# A minibinder against a Mucilaginibacter outer membrane beta-barrel protein

A proline in a long loop was the most distinctive residue of the site on this target, an outer membrane beta-barrel protein from Mucilaginibacter. The starting design, a 77-residue minibinder, met that proline with both its N-terminus and its first helix. All structures and changes in binding described here were computed, not measured.

Target sequence: MHKSKKYLPVLFCLCIYAMPARGQALLALLFGGKIQNDNISLGIHLALEASDLTNTPSSNLRPGLAFGAYTNVRLKGRWTLSNYFIFKSSRGANAIPFAYQLQPNVPGALDADIARKLTYFEISPLMRYNLTPELSLAAGPQIAIRTIAKDIYTQTLPDGGDEKLVYKTNDYYGRFDIDAAADIQYAFYKGNGVRLNFRFSQGFVNVYKSEVPFSAKNQYFQLGVGIPIPVGKKK

Starting binder sequence: MEIYVIKDPSKMSPEEREMQKKNLAFFEKNRDKFEELERRQNVTVKRVPKGGGAVRAAYFLLGELDDIPDMIEDNLL

The binder's first helix lay along the target loop containing that proline, Pro104, and reached the loop around Pro213. Its single strand paired with target residues 162 to 166, and its second helix laid acidic side chains against the target's Lys88, Lys117, Lys150 and Lys168. Every edit was to the binder, and each mutant was made from and compared with the incumbent, the best design at that point.

## Glu2Gln + Phe27Ala + Phe60Arg

With Glu2Gln + Phe27Ala + Phe60Arg, the binder's predicted hold on the target loosened sharply. In the first helix, Phe27 had covered target residues Gln101 to Pro104, which alanine could not reach. In the second, Phe60 had rested on the target's Pro63, Gly64 and Leu65, and arginine kept only Pro63. Gln2 stayed peripheral. Lost aromatic packing was the likely cause, though neither ring was tested alone.

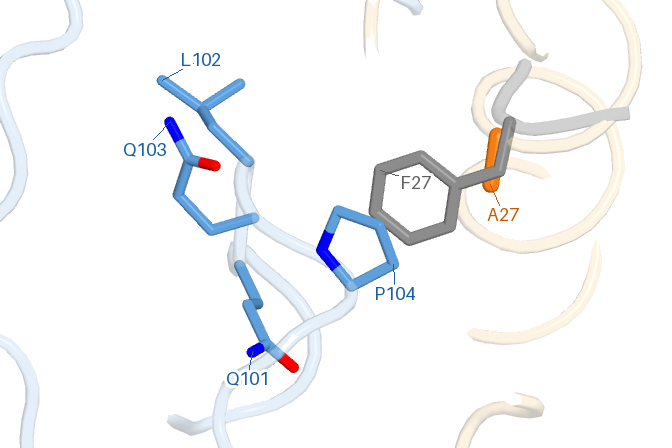
Phe27Ala beside target Gln101 to Pro104, with the old side chain gray, the new one orange and target residues blue. Each close-up shows one of several predicted models, with close polar atoms joined by dashes; the text goes by what most predictions agree on, which may be fewer bonds.

## Val45Thr + Arg47Tyr + Leu76Phe

After Val45Thr + Arg47Tyr + Leu76Phe, the modelled complex stayed about as strong as before. On the binder's strand, Thr45 matched valine's contacts with the target's Glu163 and Leu165. Tyr47 gave up a salt bridge to target Glu163 but hydrogen-bonded to Asp159 and still touched Leu157, perhaps an even trade. Phe76 found no lasting partner. The starting design remained the incumbent.

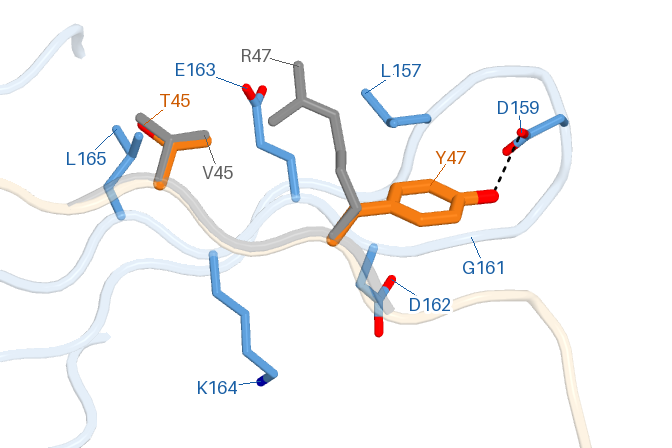
Arg47Tyr and Val45Thr with target Leu157, Asp159, Glu163 and Leu165.

## Phe27Val + Thr44Val + Leu76Trp

Phe27Val + Thr44Val + Leu76Trp greatly weakened the predicted interaction. Valine, although hydrophobic, lost all of Phe27's contacts with the target's Pro104 loop, suggesting that this position needed reach as well as a nonpolar surface. Val44 preserved the backbone hydrogen bond to target Val166, and Trp76 did not engage the target.

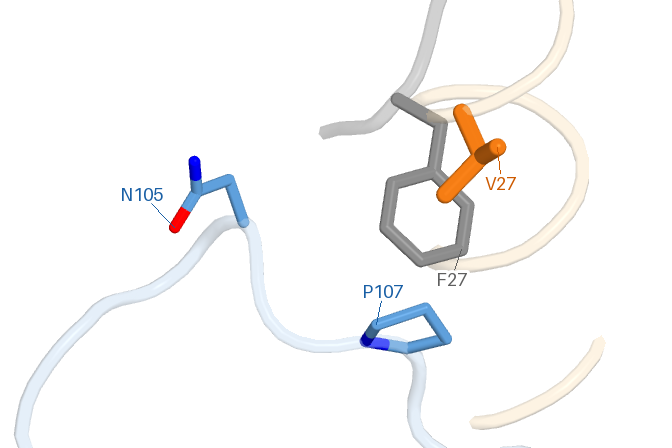
Phe27Val near target Asn105 and Pro107, with the old binder laid onto the new pose.

## Lys33Ile + Leu37Tyr + Asp67Gln

With Lys33Ile + Leu37Tyr + Asp67Gln in place, computed binding was far weaker than for the incumbent. Ile33 forfeited a salt bridge to target Glu211. Asp67, in the second helix, had paired with the target's Lys88, Lys117 and Lys150, whereas neutral glutamine only leaned on Lys88 and hydrogen-bonded to Thr119. Tyr37 settled against target Asp171 and Tyr172, apparently too little to offset the lost charge pairs.

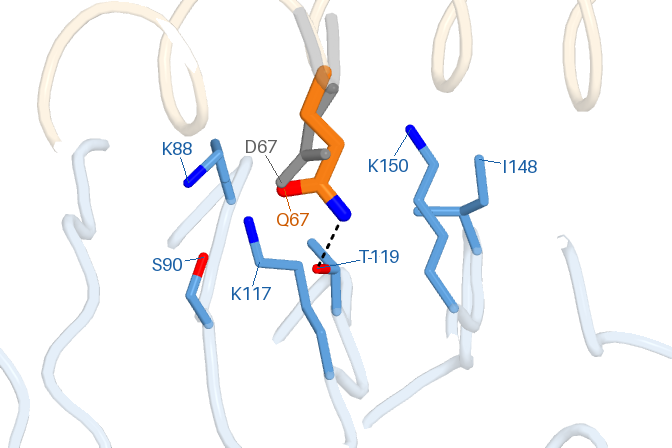
Asp67Gln among target Lys88, Lys117, Thr119 and Lys150.

## Phe26Tyr + Lys46Gln + Glu64Gln

With Phe26Tyr + Lys46Gln + Glu64Gln, the predicted hold was essentially unchanged, and the incumbent stood. Tyr26 retained the target's Glu211 and Pro213 but released Tyr172 and Val212. Gln46 kept its strand pairing and added contact with target Val166. Gln64 lost salt bridges to the target's Arg62, Lys88 and Lys117, yet hydrogen-bonded to Lys88 and the Leu65 backbone. Polar contacts may have sufficed there, or gains elsewhere masked a cost.

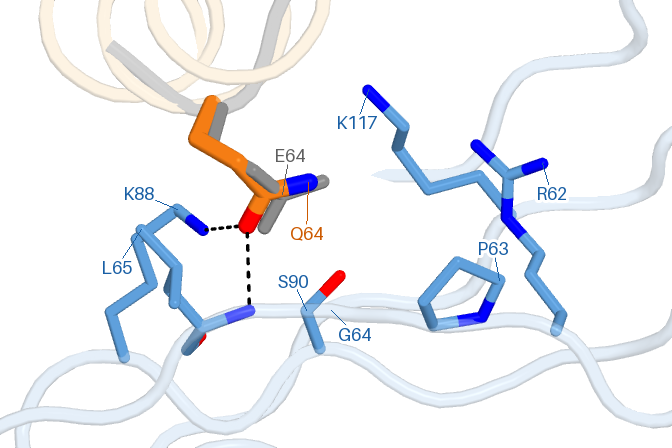
Glu64Gln with target Arg62, Leu65, Lys88 and Lys117.

## Met19Tyr + Phe27Ser + Asn75Gln

Owing to Met19Tyr + Phe27Ser + Asn75Gln, the modelled complex weakened severely. Tyr19 exchanged methionine's contact with target Ala99 for a hydrogen bond to the Tyr100 backbone. Ser27 reached only the target's Pro104, and the longer Gln75 lost asparagine's hydrogen bonds to target Arg175 and the Thr147 backbone. Shrinking Phe27 again accompanied a large drop, though the other edits could have contributed.

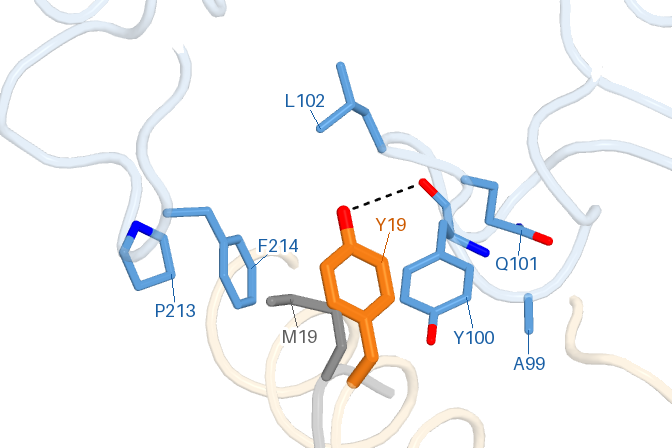
Met19Tyr with target Ala99, Tyr100 and Phe214.

## Tyr4Leu + Leu37Lys + Gly63Asp

Tyr4Leu + Leu37Lys + Gly63Asp strengthened the predicted interaction, and this mutant became the incumbent. Near the N-terminus, Leu4 kept tyrosine's contacts with the target's Pro104 and Asn105 and added a backbone hydrogen bond to Gln101. Lys37, like leucine, only grazed the target. In the second helix, Asp63 put a carboxylate where there had been no side chain and formed a salt bridge with target Lys164. That pairing was a plausible source of the gain, but was not isolated.

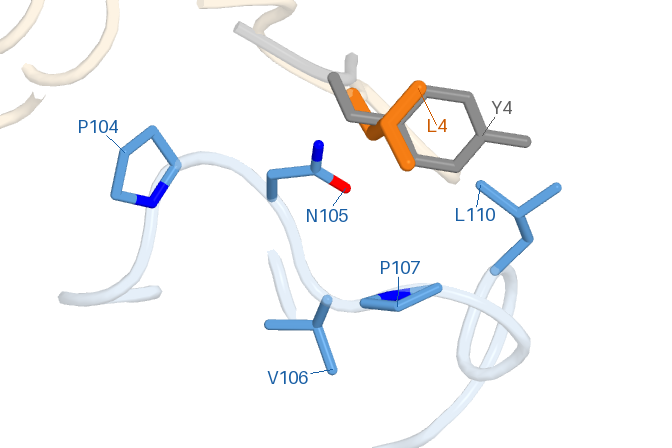
Tyr4Leu beside target Pro104, Asn105 and Val106.

## Asn23Lys + Met71Phe + Asp74Met

With Asn23Lys + Met71Phe + Asp74Met in place, binding was predicted to be much weaker than for the new incumbent. Lys23 replaced asparagine's hydrogen bonds to the backbone of target Ala99 and Gln101 with a different set. Flexible Met71 had fitted among the target's Lys88, Thr119, Thr147 and Ile148, while the rigid ring met Phe87 and Phe121 instead, suggesting a displaced helix. Met74 could not sustain aspartate's salt bridge to target Lys168 or hydrogen bond to Asn170.

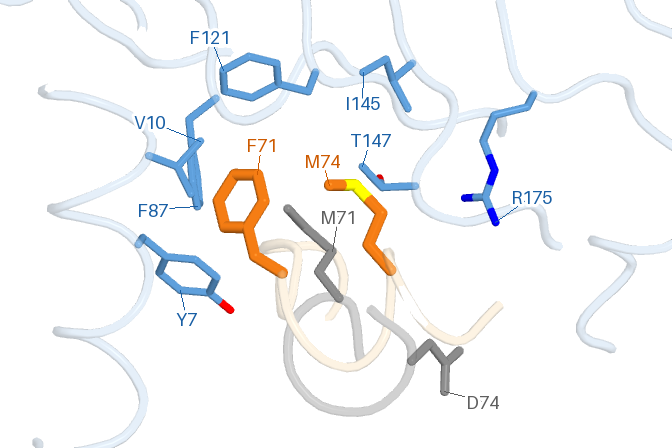
Met71Phe and Asp74Met near target Phe87, Phe121 and Thr147, with the old binder laid onto the new pose.

## Glu2Met + Val45Leu + Val48Leu

With Glu2Met + Val45Leu + Val48Leu, the computed hold loosened. Met2 gained contact with target Pro104 as the binder's Met1 and Ile3 lost it. Leu45 no longer touched target Leu165, and Leu48 lost valine's backbone hydrogen bond to Asp162 and its firm contact with Lys164. Beta-branched side chains favor extended backbones, so the leucines may have unsettled the strand pairing.

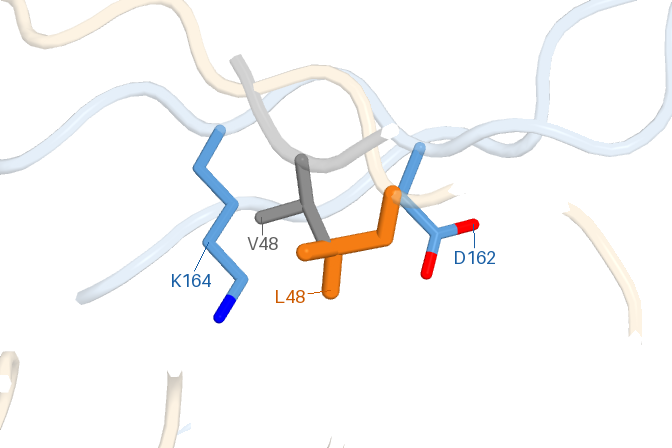
Val48Leu beside target Asp162 and Lys164.

## Met1His + Val48Ala + Phe60Met

Owing to Met1His + Val48Ala + Phe60Met, the predicted complex weakened markedly. His1 lost methionine's contact with target Pro104. Ala48 kept the backbone bond to target Asp162 but was too short to meet Lys164. Met60 touched only the target's Pro63, as arginine had, which suggested that a flat ring was better suited to covering Gly64 and Leu65.

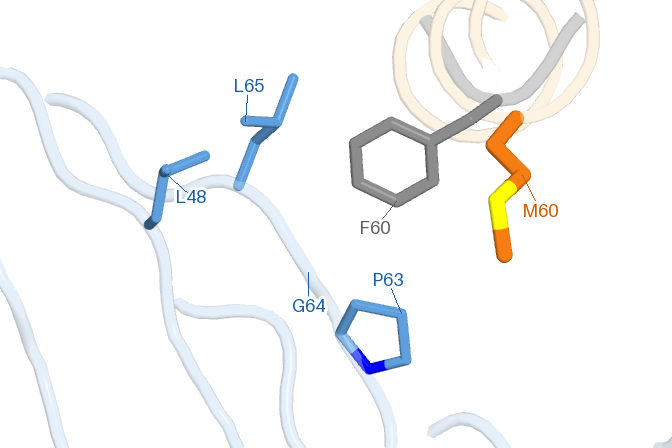
Phe60Met over target Pro63, Gly64 and Leu65.

## Arg47His + Asp67Glu + Asp74Gln

Arg47His + Asp67Glu + Asp74Gln weakened the modelled interaction. His47 traded contact with target Leu157 for a hydrogen bond to the Asp162 backbone. Glu67 preserved aspartate's salt bridges and also reached target Thr119 and Ile148. Gln74 kept the bond to target Asn170 but lost the salt bridge to Lys168, and the binder's Asp70 also packed less against that lysine. A looser grip on Lys168 may have explained the decline.

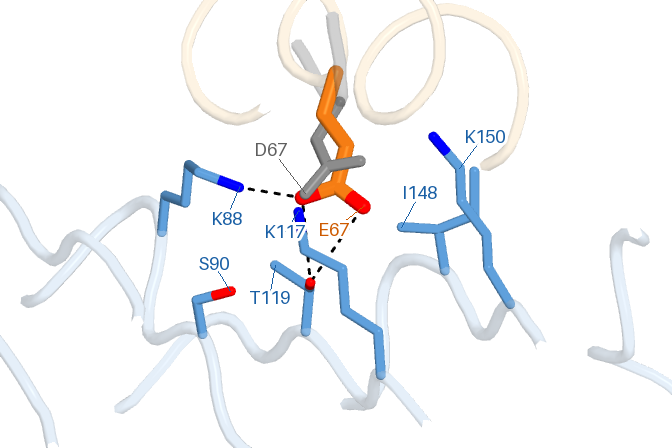
Asp67Glu among target Lys88, Lys117, Thr119 and Lys150.

## Lys37Leu + Val43Thr + Phe60Leu

With Lys37Leu + Val43Thr + Phe60Leu in place, predicted binding fell far below the incumbent's. The restored Leu37 rested against target Tyr172. Just before the binder's strand, Thr43 kept target Tyr167 but lost Leu165. Leu60 merely brushed the target's Pro63, leaving Gly64 and Leu65. Given the earlier replacements of Phe60, the missing ring was the likeliest cause.

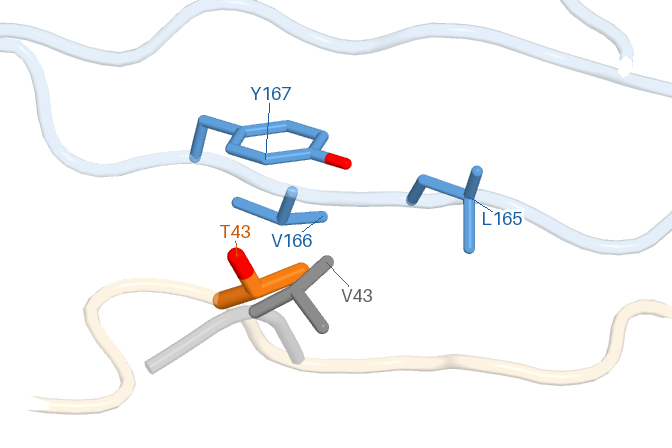
Val43Thr beside target Leu165, Val166 and Tyr167.

## Glu15Phe + Gln20His + Phe26Gln

With Glu15Phe + Gln20His + Phe26Gln, the modelled hold loosened greatly. Along the first helix, Phe15 gained contact with target Pro57, while His20 stayed marginal. Phe26 had spanned the target's Glu211, Val212 and Pro213, and glutamine retained only Pro213. Since tyrosine had been tolerated at this position, an aromatic face probably mattered.

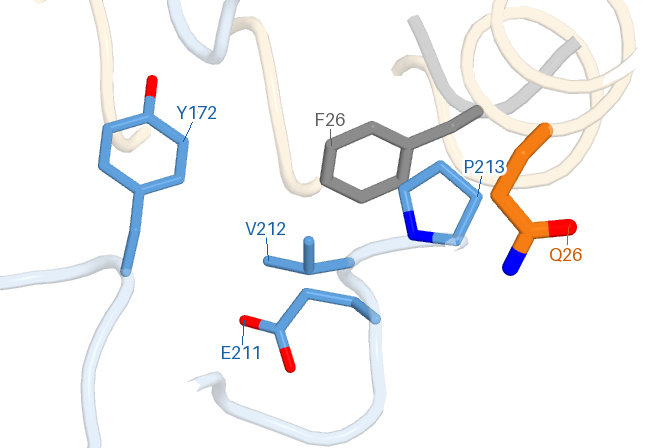
Phe26Gln with target Tyr172, Glu211, Val212 and Pro213.

## Ile6Asn + Gln41Pro + Val43Phe

After Ile6Asn + Gln41Pro + Val43Phe, the predicted complex was about as strong as before, and the incumbent was kept. Asn6 touched target Phe98 as isoleucine had. Pro41 gave up contact with target Tyr167, while the larger Phe43 kept Leu165 and Tyr167 and extended to Pro107. Loss and gain in this binder loop may have cancelled.

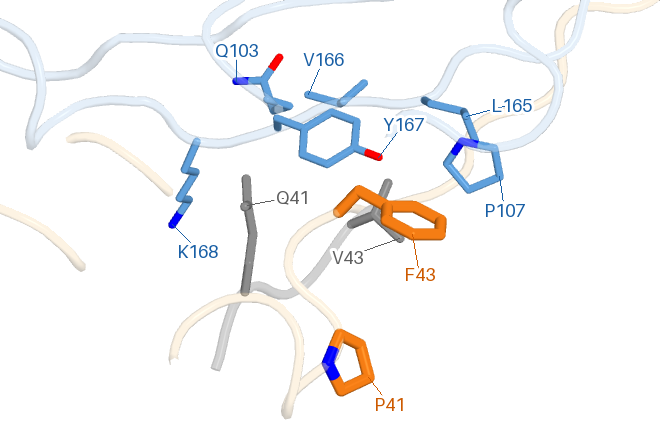
Val43Phe and Gln41Pro near target Pro107, Leu165 and Tyr167.

## Ile6Pro + Gln41Lys + Val45Thr

Ile6Pro + Gln41Lys + Val45Thr weakened the computed interaction. Pro6 still met target Phe98, Thr45 still met Glu163 and Leu165, and Lys41 lost glutamine's contact with Tyr167. The contacts did not clearly explain the decline, since both Thr45 and that lost contact had appeared in mutants with unchanged predictions.

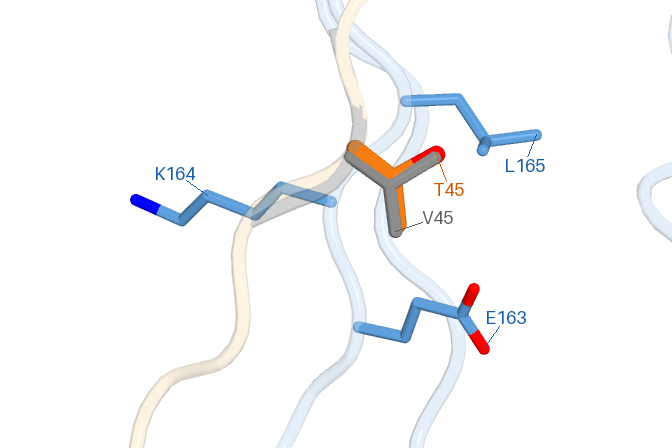
Val45Thr beside target Glu163, Lys164 and Leu165.

## Pro9Leu + Val43Pro + Val48Ile

With Pro9Leu + Val43Pro + Val48Ile in place, predicted binding was stronger than for the incumbent, and the edits were kept. Position 9 had no stable target contact before or after. Pro43 held target Tyr167 without Leu165, and may have stiffened the entry to the strand. Ile48, beta-branched like valine but larger, preserved the backbone bond to target Asp162 and packed against both Asp162 and Lys164. The binder's Met19 and Asn23 also gained contact with target Pro213. No single edit could be credited.

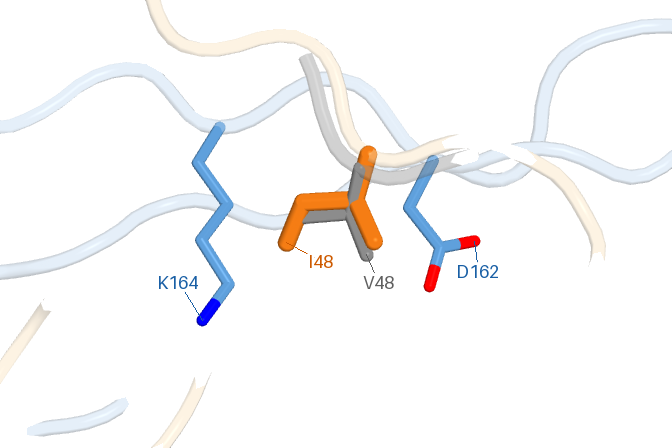
Val48Ile beside target Asp162 and Lys164.

## The final design

The best design overall carried Tyr4Leu + Pro9Leu + Leu37Lys + Val43Pro + Val48Ile + Gly63Asp. Its predicted binding was far stronger than the starting design's, and its interface was modelled with confidence. In this model, the binder's Lys37 formed a salt bridge with target Asp171 and a hydrogen bond with Tyr172.

Final binder sequence: MEILVIKDLSKMSPEEREMQKKNLAFFEKNRDKFEEKERRQNPTVKRIPKGGGAVRAAYFLLDELDDIPDMIEDNLL

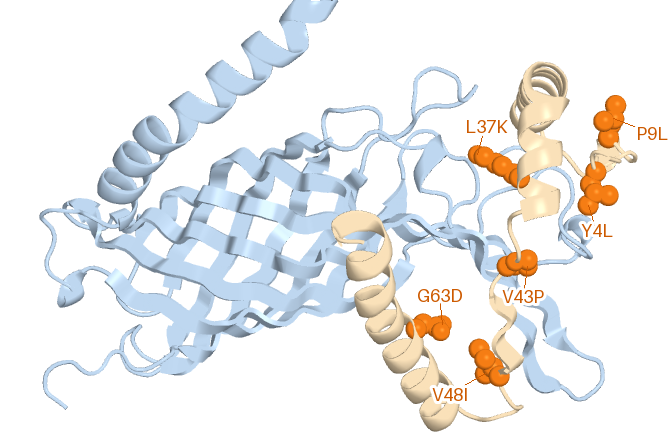
The whole final complex, with the target pale blue, the binder pale orange and side chains that differ from the start as orange spheres.

## What the target wanted from a binder

Because edits came in groups, these preferences are inferences. The predictions favored aromatic rings at three binder positions: Phe27 on the target's Pro104 loop, Phe60 over its Pro63 to Leu65, and phenylalanine or tyrosine at 26 against its Pro213 loop. Every mutant lacking one of these rings had much weaker predicted binding.

Along the second helix, they favored carboxylates at binder positions 63, 67 and 74, facing the target's lysines, with flexible Met71 and hydrogen-bonding Asn75 alongside. Neutral glutamine was tolerated at 64. In the first helix, they favored keeping Asn23 against the target's loop backbone and Lys33 opposite its Glu211.

On the strand, they favored intact backbone pairing with target Asp162 to Val166 and beta-branched side chains, valine at 45 and isoleucine at 48, while the preceding position 43 accepted proline or phenylalanine. The changes to avoid were removing the aromatic rings, neutralizing Asp67 or Asp74, placing a rigid ring at 71, and putting leucine or alanine at 48.